The target is a coenzyme Q-binding protein of the COQ10 START domain family, from Alphaproteobacteria.

Target sequence: MQVYVSRQISLPAEDLWHHLSDFSGVARFHPFVETADQLSASNEGVGARRKCNFYDGKSVVERVIEWEPGRRLKVELSEMNLPVKWALAEMSLSPIDGHETEASISMVFQPKFGLLGALMGVLMMKPMMRKIFSQVLQGLEHHARTGEVIGKGGAPVVKDGLAPA

The starting design is a 72-residue minibinder: SDDDDDDGTPEERRERREKAMMYIKMAKGFGFDPAVALERAARHIKDPRLRRAFRRAARRYRRARGDYYDDQ

Computed backbone of the complex, before any changes:
Amino acid sequence: MQVYVSRQISLPAEDLWHHLSDFSGVARFHPFVETADQLSASNEGVGARRKCNFYDGKSVVERVIEWEPGRRLKVELSEMNLPVKWALAEMSLSPIDGHETEASISMVFQPKFGLLGALMGVLMMKPMMRKIFSQVLQGLEHHARTGEVIGKGGAPVVKDGLAPA
Amino acid sequence: SDDDDDDGTPEERRERREKAMMYIKMAKGFGFDPAVALERAARHIKDPRLRRAFRRAARRYRRARGDYYDDQ
Repeated sequence: MQVYVSRQISLPAEDLWHHLSDFSGVARFHPFVETADQLSASNEGVGARRKCNFYDGKSVVERVIEWEPGRRLKVELSEMNLPVKWALAEMSLSPIDGHETEASISMVFQPKFGLLGALMGVLMMKPMMRKIFSQVLQGLEHHARTGEVIGKGGAPVVKDGLAPA
Repeated sequence: SDDDDDDGTPEERRERREKAMMYIKMAKGFGFDPAVALERAARHIKDPRLRRAFRRAARRYRRARGDYYDDQ
């Protein structure tokens, strides 16, 4: 089962990759992640791991399984209370030219529990993920363009009290 | 009451209840309203016994959550 969204962003792919490649820095642009913990010694490349802590108190662990600098990264999702056997997510950057990039997010997952899991997947999960991923790409664009840290639901805020002091 | 029975053996009735409870757990895991999730699924369930079980579970969940006065 697959969900896919994309957004055309008027920024070079290198600028967007700068923010994606800081793997445990995802909370700076992700409108649903309050904090992210680095779980691995490396913060980049295959084997990098992060724990994303959402504003609602839930979390997910993501491990990089594919890493193509400047272009894409792919993660395996785990340690979440979801009715799936497995889930993989991919963020990709396709340069249109030196000033524009098509940024995309896809997720592939296999529901647990047979037909009931498939119904939940089609009727509830896919629409929710489509909305969330669209908002993540908007947050990435805003953060990359302005440097502002993206708060809950896309509002620009200082998430951890990073005001100068 | 709504859980009196549908029909079928006690084991078949228990299995339908377990499926509805599993669906509630899945909905909660994603942060969805379980009653909404059960009702949407029921519209796509062809087995009338399971469909009714999902609709009953949705009503029961609303009642336990304190929404029942809006439905009555």

The site is largely hydrophobic. It comprises a helical stretch of the target from Leu116 to Met128, rich in leucine and methionine, together with loop residues Met80 to Pro83 and Phe113, and Lys58 on a nearby strand. The binder meets it with its first two helices and the loop between them. All structures here are models, and the effect of each mutation on binding is computed rather than measured.

## Candidate 1: positions 23 and 25

Mutating the binder's Tyr23 to Ile and Lys25 to Ser scores below the starting design. In the first helix, Tyr23 rests against the target's Leu116, Leu119 and Met120 and hydrogen-bonds to the Met120 backbone, while Lys25 has no consistent partner. The variant cannot be placed reliably. Losing the ring is a plausible cause, but the two mutations cannot be separated.

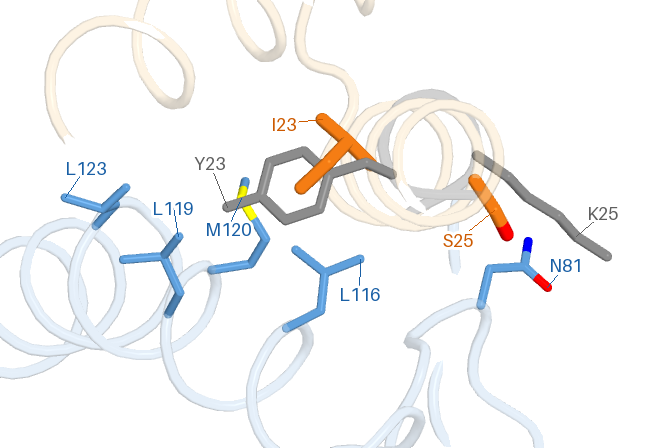
Tyr23 to Ile and Lys25 to Ser near the target's Asn81, Leu116, Leu119 and Met120, with old side chains gray, new ones orange and target residues blue. These views use one predicted model apiece and draw its polar contacts as dashes; the text follows the consensus of the predictions, so the two can differ.

## Candidate 2: position 23

Tyr23 to Trp is expected to hurt binding. Its placement on the target is uncertain, so no new contacts can be read. Tryptophan is aromatic too, but its larger ring system may not fit where tyrosine does.

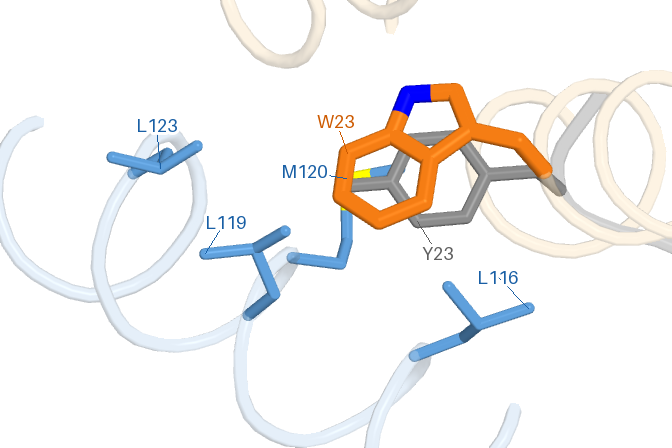
Tyr23 to Trp beside the target's Leu116, Leu119, Met120 and Leu123.

## Candidate 3: position 40

With Arg40 changed to Asp, the modelled interface deteriorates sharply. Arg40, in the second helix, lies against the target's Leu123 and Met124, and the variant has no dependable pose. Arginine's long aliphatic stem can cover hydrophobic residues while its charge stays in water, which the short aspartate probably cannot manage.

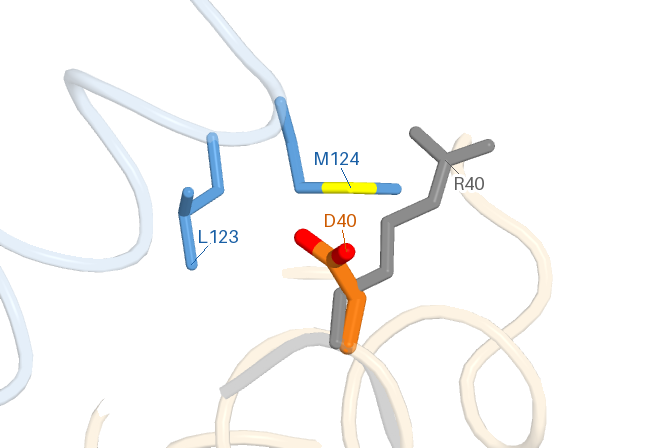
Arg40 to Asp, overlaid on the earlier design's pose, with the target's Leu123 and Met124.

## Candidate 4: position 29

Gly29 to Tyr scores above the starting design. Glycine, late in the first helix, only grazes the target's Lys58, Asn81 and Leu82. Tyrosine settles against them, hydrogen-bonding to the Asn81 backbone and, through its own backbone, to Lys58. Filling this partly polar edge of the site likely outweighs the losses elsewhere: Tyr23 and Met26 leave the target's Leu116, and Tyr23 gives up its hydrogen bond while gaining the target's Met124. This becomes the working design.

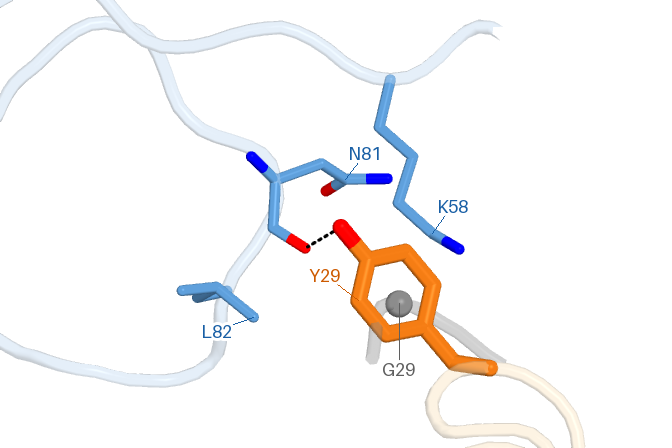
Gly29 to Tyr with the target's Lys58, Asn81 and Leu82.

## Candidate 5: positions 23 and 26

Together, Tyr23 to His and Met26 to Asp are predicted to destabilize the complex severely. In the working design, Tyr23 covers the target's Leu119, Met120 and Met124, and Met26 sits among its Pro83, Phe113 and Met120. No trustworthy pose emerges. Both mutations bring polar groups to a greasy surface, so either could be responsible.

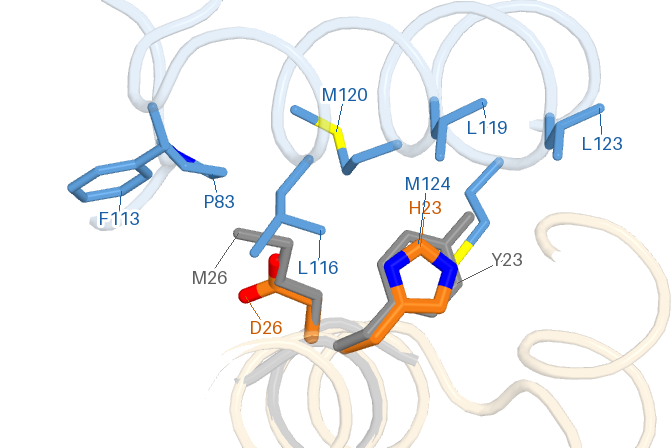
Tyr23 to His and Met26 to Asp, overlaid on the earlier pose, near the target's Pro83, Phe113, Leu119 and Met120.

## Candidate 6: position 23

Tyr23 to Phe makes the modelled interaction weaker. Phenylalanine touches the target's Leu119, Met120 and Met124 just as tyrosine does, and this working design has no Tyr23 hydrogen bond to lose. The contacts do not explain the drop.

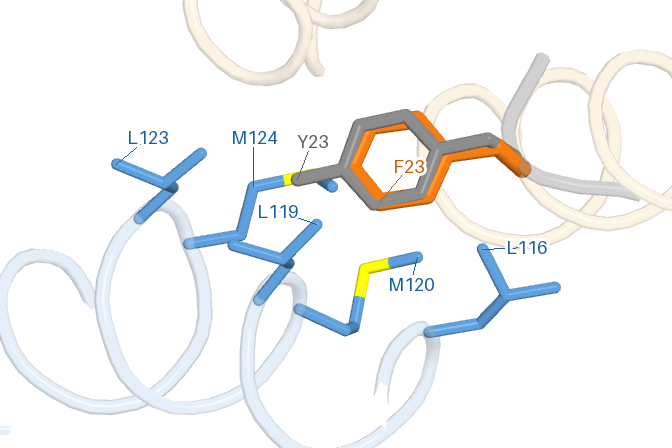
Tyr23 to Phe against the target's Leu119, Met120 and Met124.

## Candidate 7: position 41

Ala41 to Phe scores far below the working design. The alanine, in the second helix, only brushes the target's Leu119 and Leu123, and the variant lacks a reliable pose. A ring here may crowd the target or the binder's own helices, so light contact need not mean spare room.

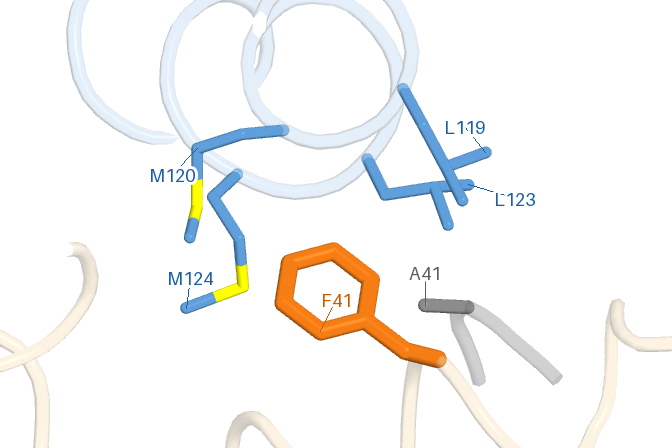
Ala41 to Phe near the target's Leu119, Met120, Leu123 and Met124.

## Candidate 8: positions 23 and 40

Combining Tyr23 to Asp with Arg40 to Phe is expected to hurt badly. Tyr23 lies on the target's Leu119, Met120 and Met124, whereas Arg40 now only skims its Leu123. The variant's position is unresolved. A carboxylate on that hydrophobic patch is the likelier problem, although Phe40 is never tested alone.

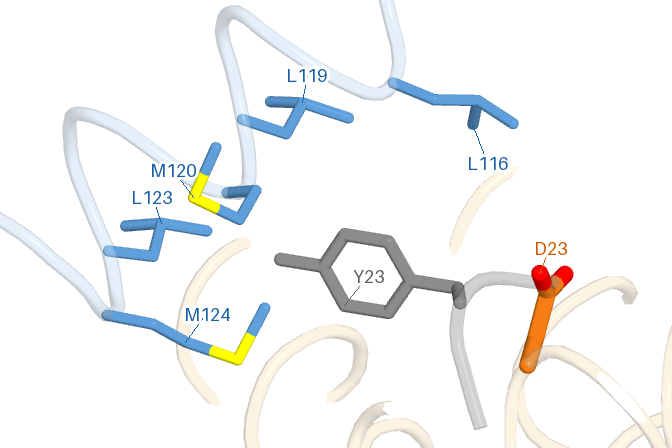
Tyr23 to Asp, overlaid on the earlier pose, with the target's Leu116, Leu119, Met120 and Met124.

## Candidate 9: positions 32 and 50

Phe32 to Leu with Leu50 to Phe leaves the modelled interaction essentially unchanged. In the binder's loop, Leu32 keeps the target's Met124 but loses its Met128, while the binder's Met26 picks up Met124. Position 50, in the third helix, goes from grazing the target's Leu115 to having no steady partner. A smaller hydrophobic residue seems tolerable at 32, at least in this pairing, but neither mutation is kept.

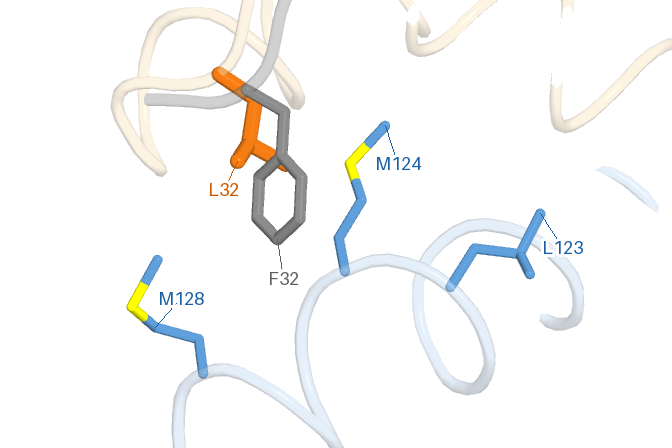
Phe32 to Leu with the target's Leu123, Met124 and Met128.

## Candidate 10: position 32

When Phe32 becomes Trp, the modelled interface deteriorates greatly. Tryptophan holds the target's Met124 and loses its Met128. Leucine does the same with no net penalty in the previous candidate, so that loss is an unconvincing explanation. The bulkier ring may instead strain the loop.

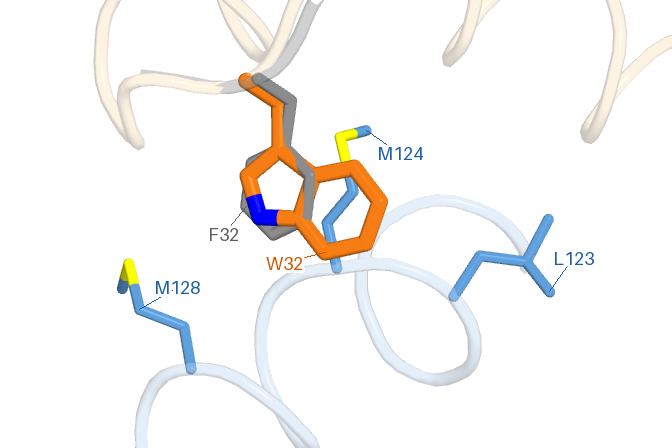
Phe32 to Trp with the target's Leu123, Met124 and Met128.

## Candidate 11: position 30

Phe30 to Tyr is predicted to destabilize the complex substantially. At the end of the first helix, Phe30 nestles against the target's Leu82, Met120 and Met128. Tyrosine trades Met128 for Pro83 and Met125. The binder's Tyr23 also shifts from the target's Met124 to Leu116, and Arg40 settles onto the target's Leu123. Contacts remain plentiful, so the cost may come from forcing a hydroxyl into a tight, nonpolar space.

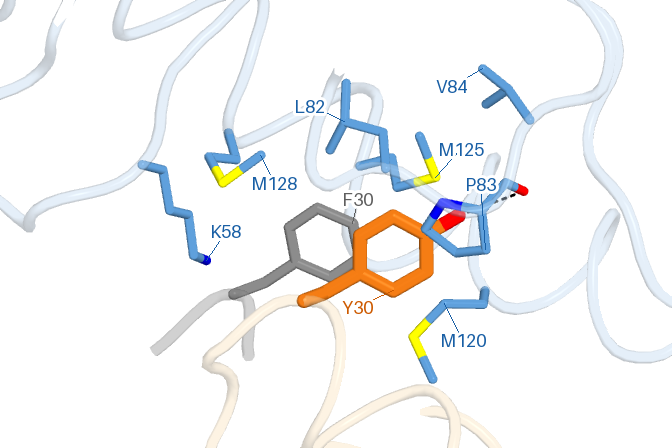
Phe30 to Tyr among the target's Leu82, Pro83, Met120, Met125 and Met128.

## Candidate 12: position 30

The modelled interaction gets stronger with Phe30 to Ala. Alanine gives up the ring's packing and only grazes the target's Lys58 and Asn81 to Pro83. Elsewhere, Tyr23 and Met26 return to the target's Leu116, and Tyr23 regains its hydrogen bond to the Met120 backbone. Tyr23 leaves the target's Met124, and Tyr29 leaves its Lys58. Removing bulk may let the first helix seat better, which also fits the result with the larger Tyr30. The working design now carries Tyr29 and Ala30.

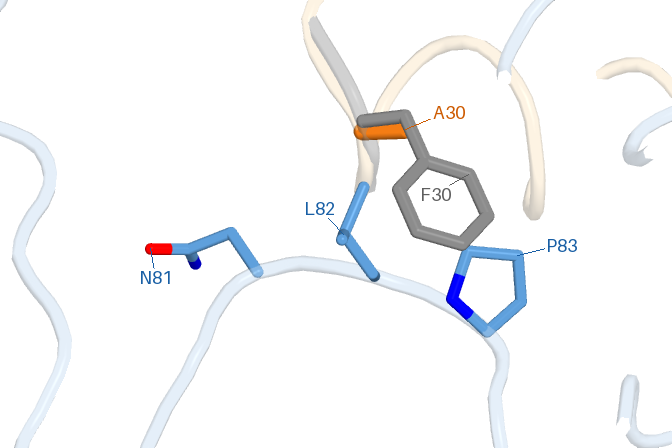
Phe30 to Ala, with the old binder overlaid on the new pose, near the target's Asn81, Leu82 and Pro83.

## Candidate 13: position 23

Tyr23 to Phe, on this new background, scores below the working design. The ring still meets the target's Leu116, Leu119 and Met120, and the binder's Phe54 gains contact with Leu116, but the hydrogen bond to the Met120 backbone disappears. That may contribute, though it cannot account for candidate 6, where there is no such bond to lose.

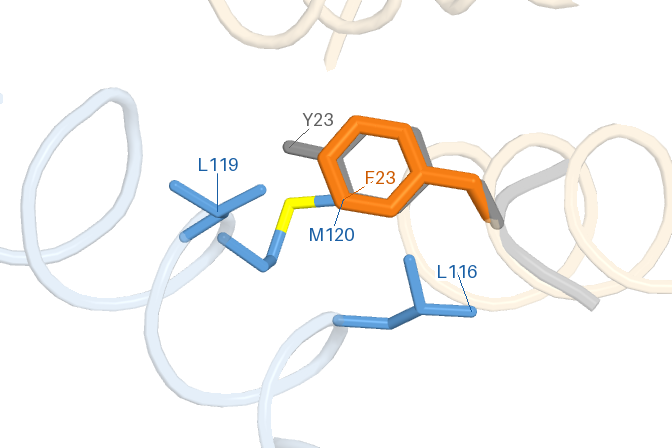
Tyr23 to Phe against the target's Leu116, Leu119 and Met120.

## Candidate 14: position 23

Tyr23 to Ala leaves the modelled interaction much weaker. The variant has no credible pose. A methyl group can neither span the target's Leu116, Leu119 and Met120 nor form the hydrogen bond, which suggests that the ring is an anchor.

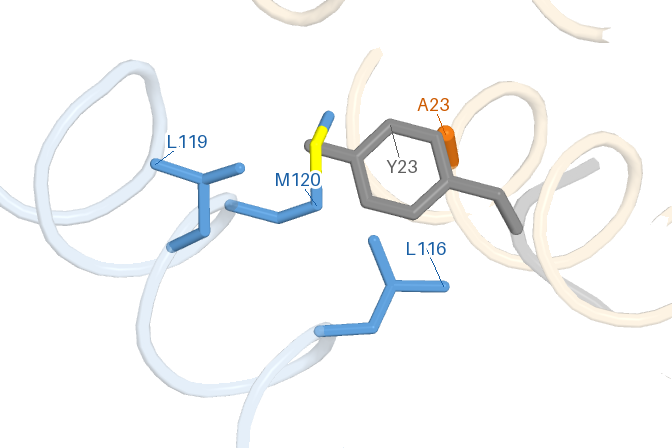
Tyr23 to Ala with the target's Leu116, Leu119 and Met120.

## Candidate 15: positions 22 and 23

Met22 to Leu together with Tyr23 to Phe is predicted to stabilize the complex. Met22, in the first helix, touches the target's Leu116, whereas leucine lies against its Phe113. Phe23 keeps tyrosine's packing without the hydrogen bond. Since Phe23 alone scores lower on the same background in candidate 13, the gain appears to come from Leu22, alone or in concert with Phe23. Its branched side chain may fit the aromatic Phe113 well. Both mutations enter the working design.

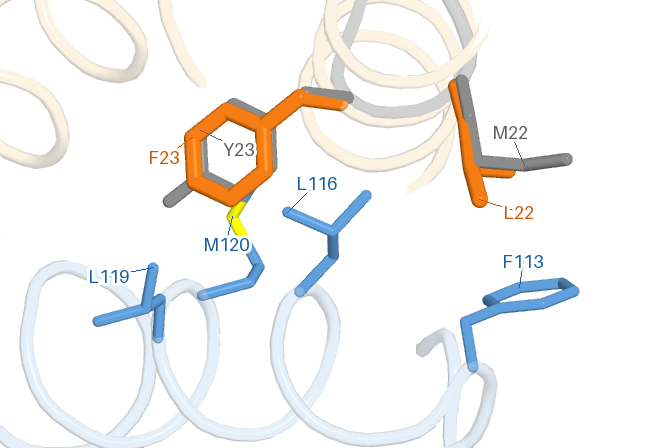
Met22 to Leu and Tyr23 to Phe with the target's Phe113, Leu116, Leu119 and Met120.

## Candidate 16: positions 22 and 45

Leu22 to Lys with Ile45 to Ala scores far below the working design. Lys22 touches the target's Leu116 instead of Phe113, and loop position 45 loses its faint contact with the target's Leu119. The binder's Met26 also loses the target's Pro83, while Ala27 gains its Met120. A charge beside this hydrophobic patch could be costly, but so could losing isoleucine's support within the binder.

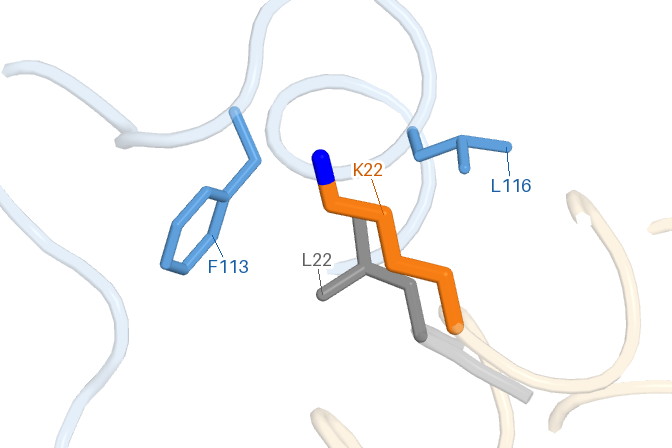
Leu22 to Lys with the target's Phe113 and Leu116.

## What the predictions favor

The best design is candidate 15, which carries Met22 to Leu, Tyr23 to Phe, Gly29 to Tyr and Phe30 to Ala. It scores far above the start and has a confidently modelled interface.

Final sequence: SDDDDDDGTPEERRERREKAMLFIKMAKYAGFDPAVALERAARHIKDPRLRRAFRRAARRYRRARGDYYDDQ

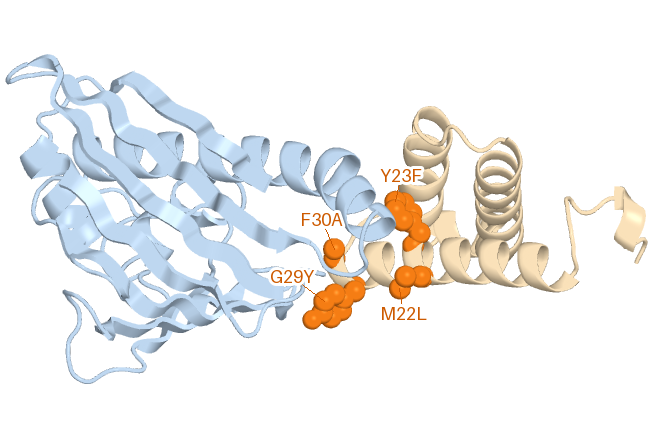
The whole final complex, with the target pale blue, the binder pale orange and side chains that differ from the start as orange spheres.

The predictions favor a hydrophobic face on the binder's first helix. Leu22 meets the target's Phe113, and Met26 lies between the target's loops and helix. Position 23 needs a ring of tyrosine or phenylalanine size over the target's Leu116, Leu119 and Met120, with phenylalanine coming out ahead only alongside Leu22. Tyr29 covers the target's Asn81 and Leu82 and, in the final model, hydrogen-bonds to its Met80 backbone. Next to it, position 30 does best small.

Farther along, a medium-sized hydrophobic residue at 32 covers the methionines around the target's Met124. The long Arg40 lies across the target's Leu123 and Met124 and hydrogen-bonds to the Leu123 backbone. Lys19, Ala37 and His44 complete the interface but are never varied.

The predictions argue against Trp at 23 or 32, Ala at 23, Tyr at 30, Phe at 41 and Asp at 40. Charges at 22, 23 and 26 also look unfavorable, although each is tested only in combination. Overall, the models favor nonpolar side chains sized to fit, with polar groups kept where they can reach the target's backbone or water.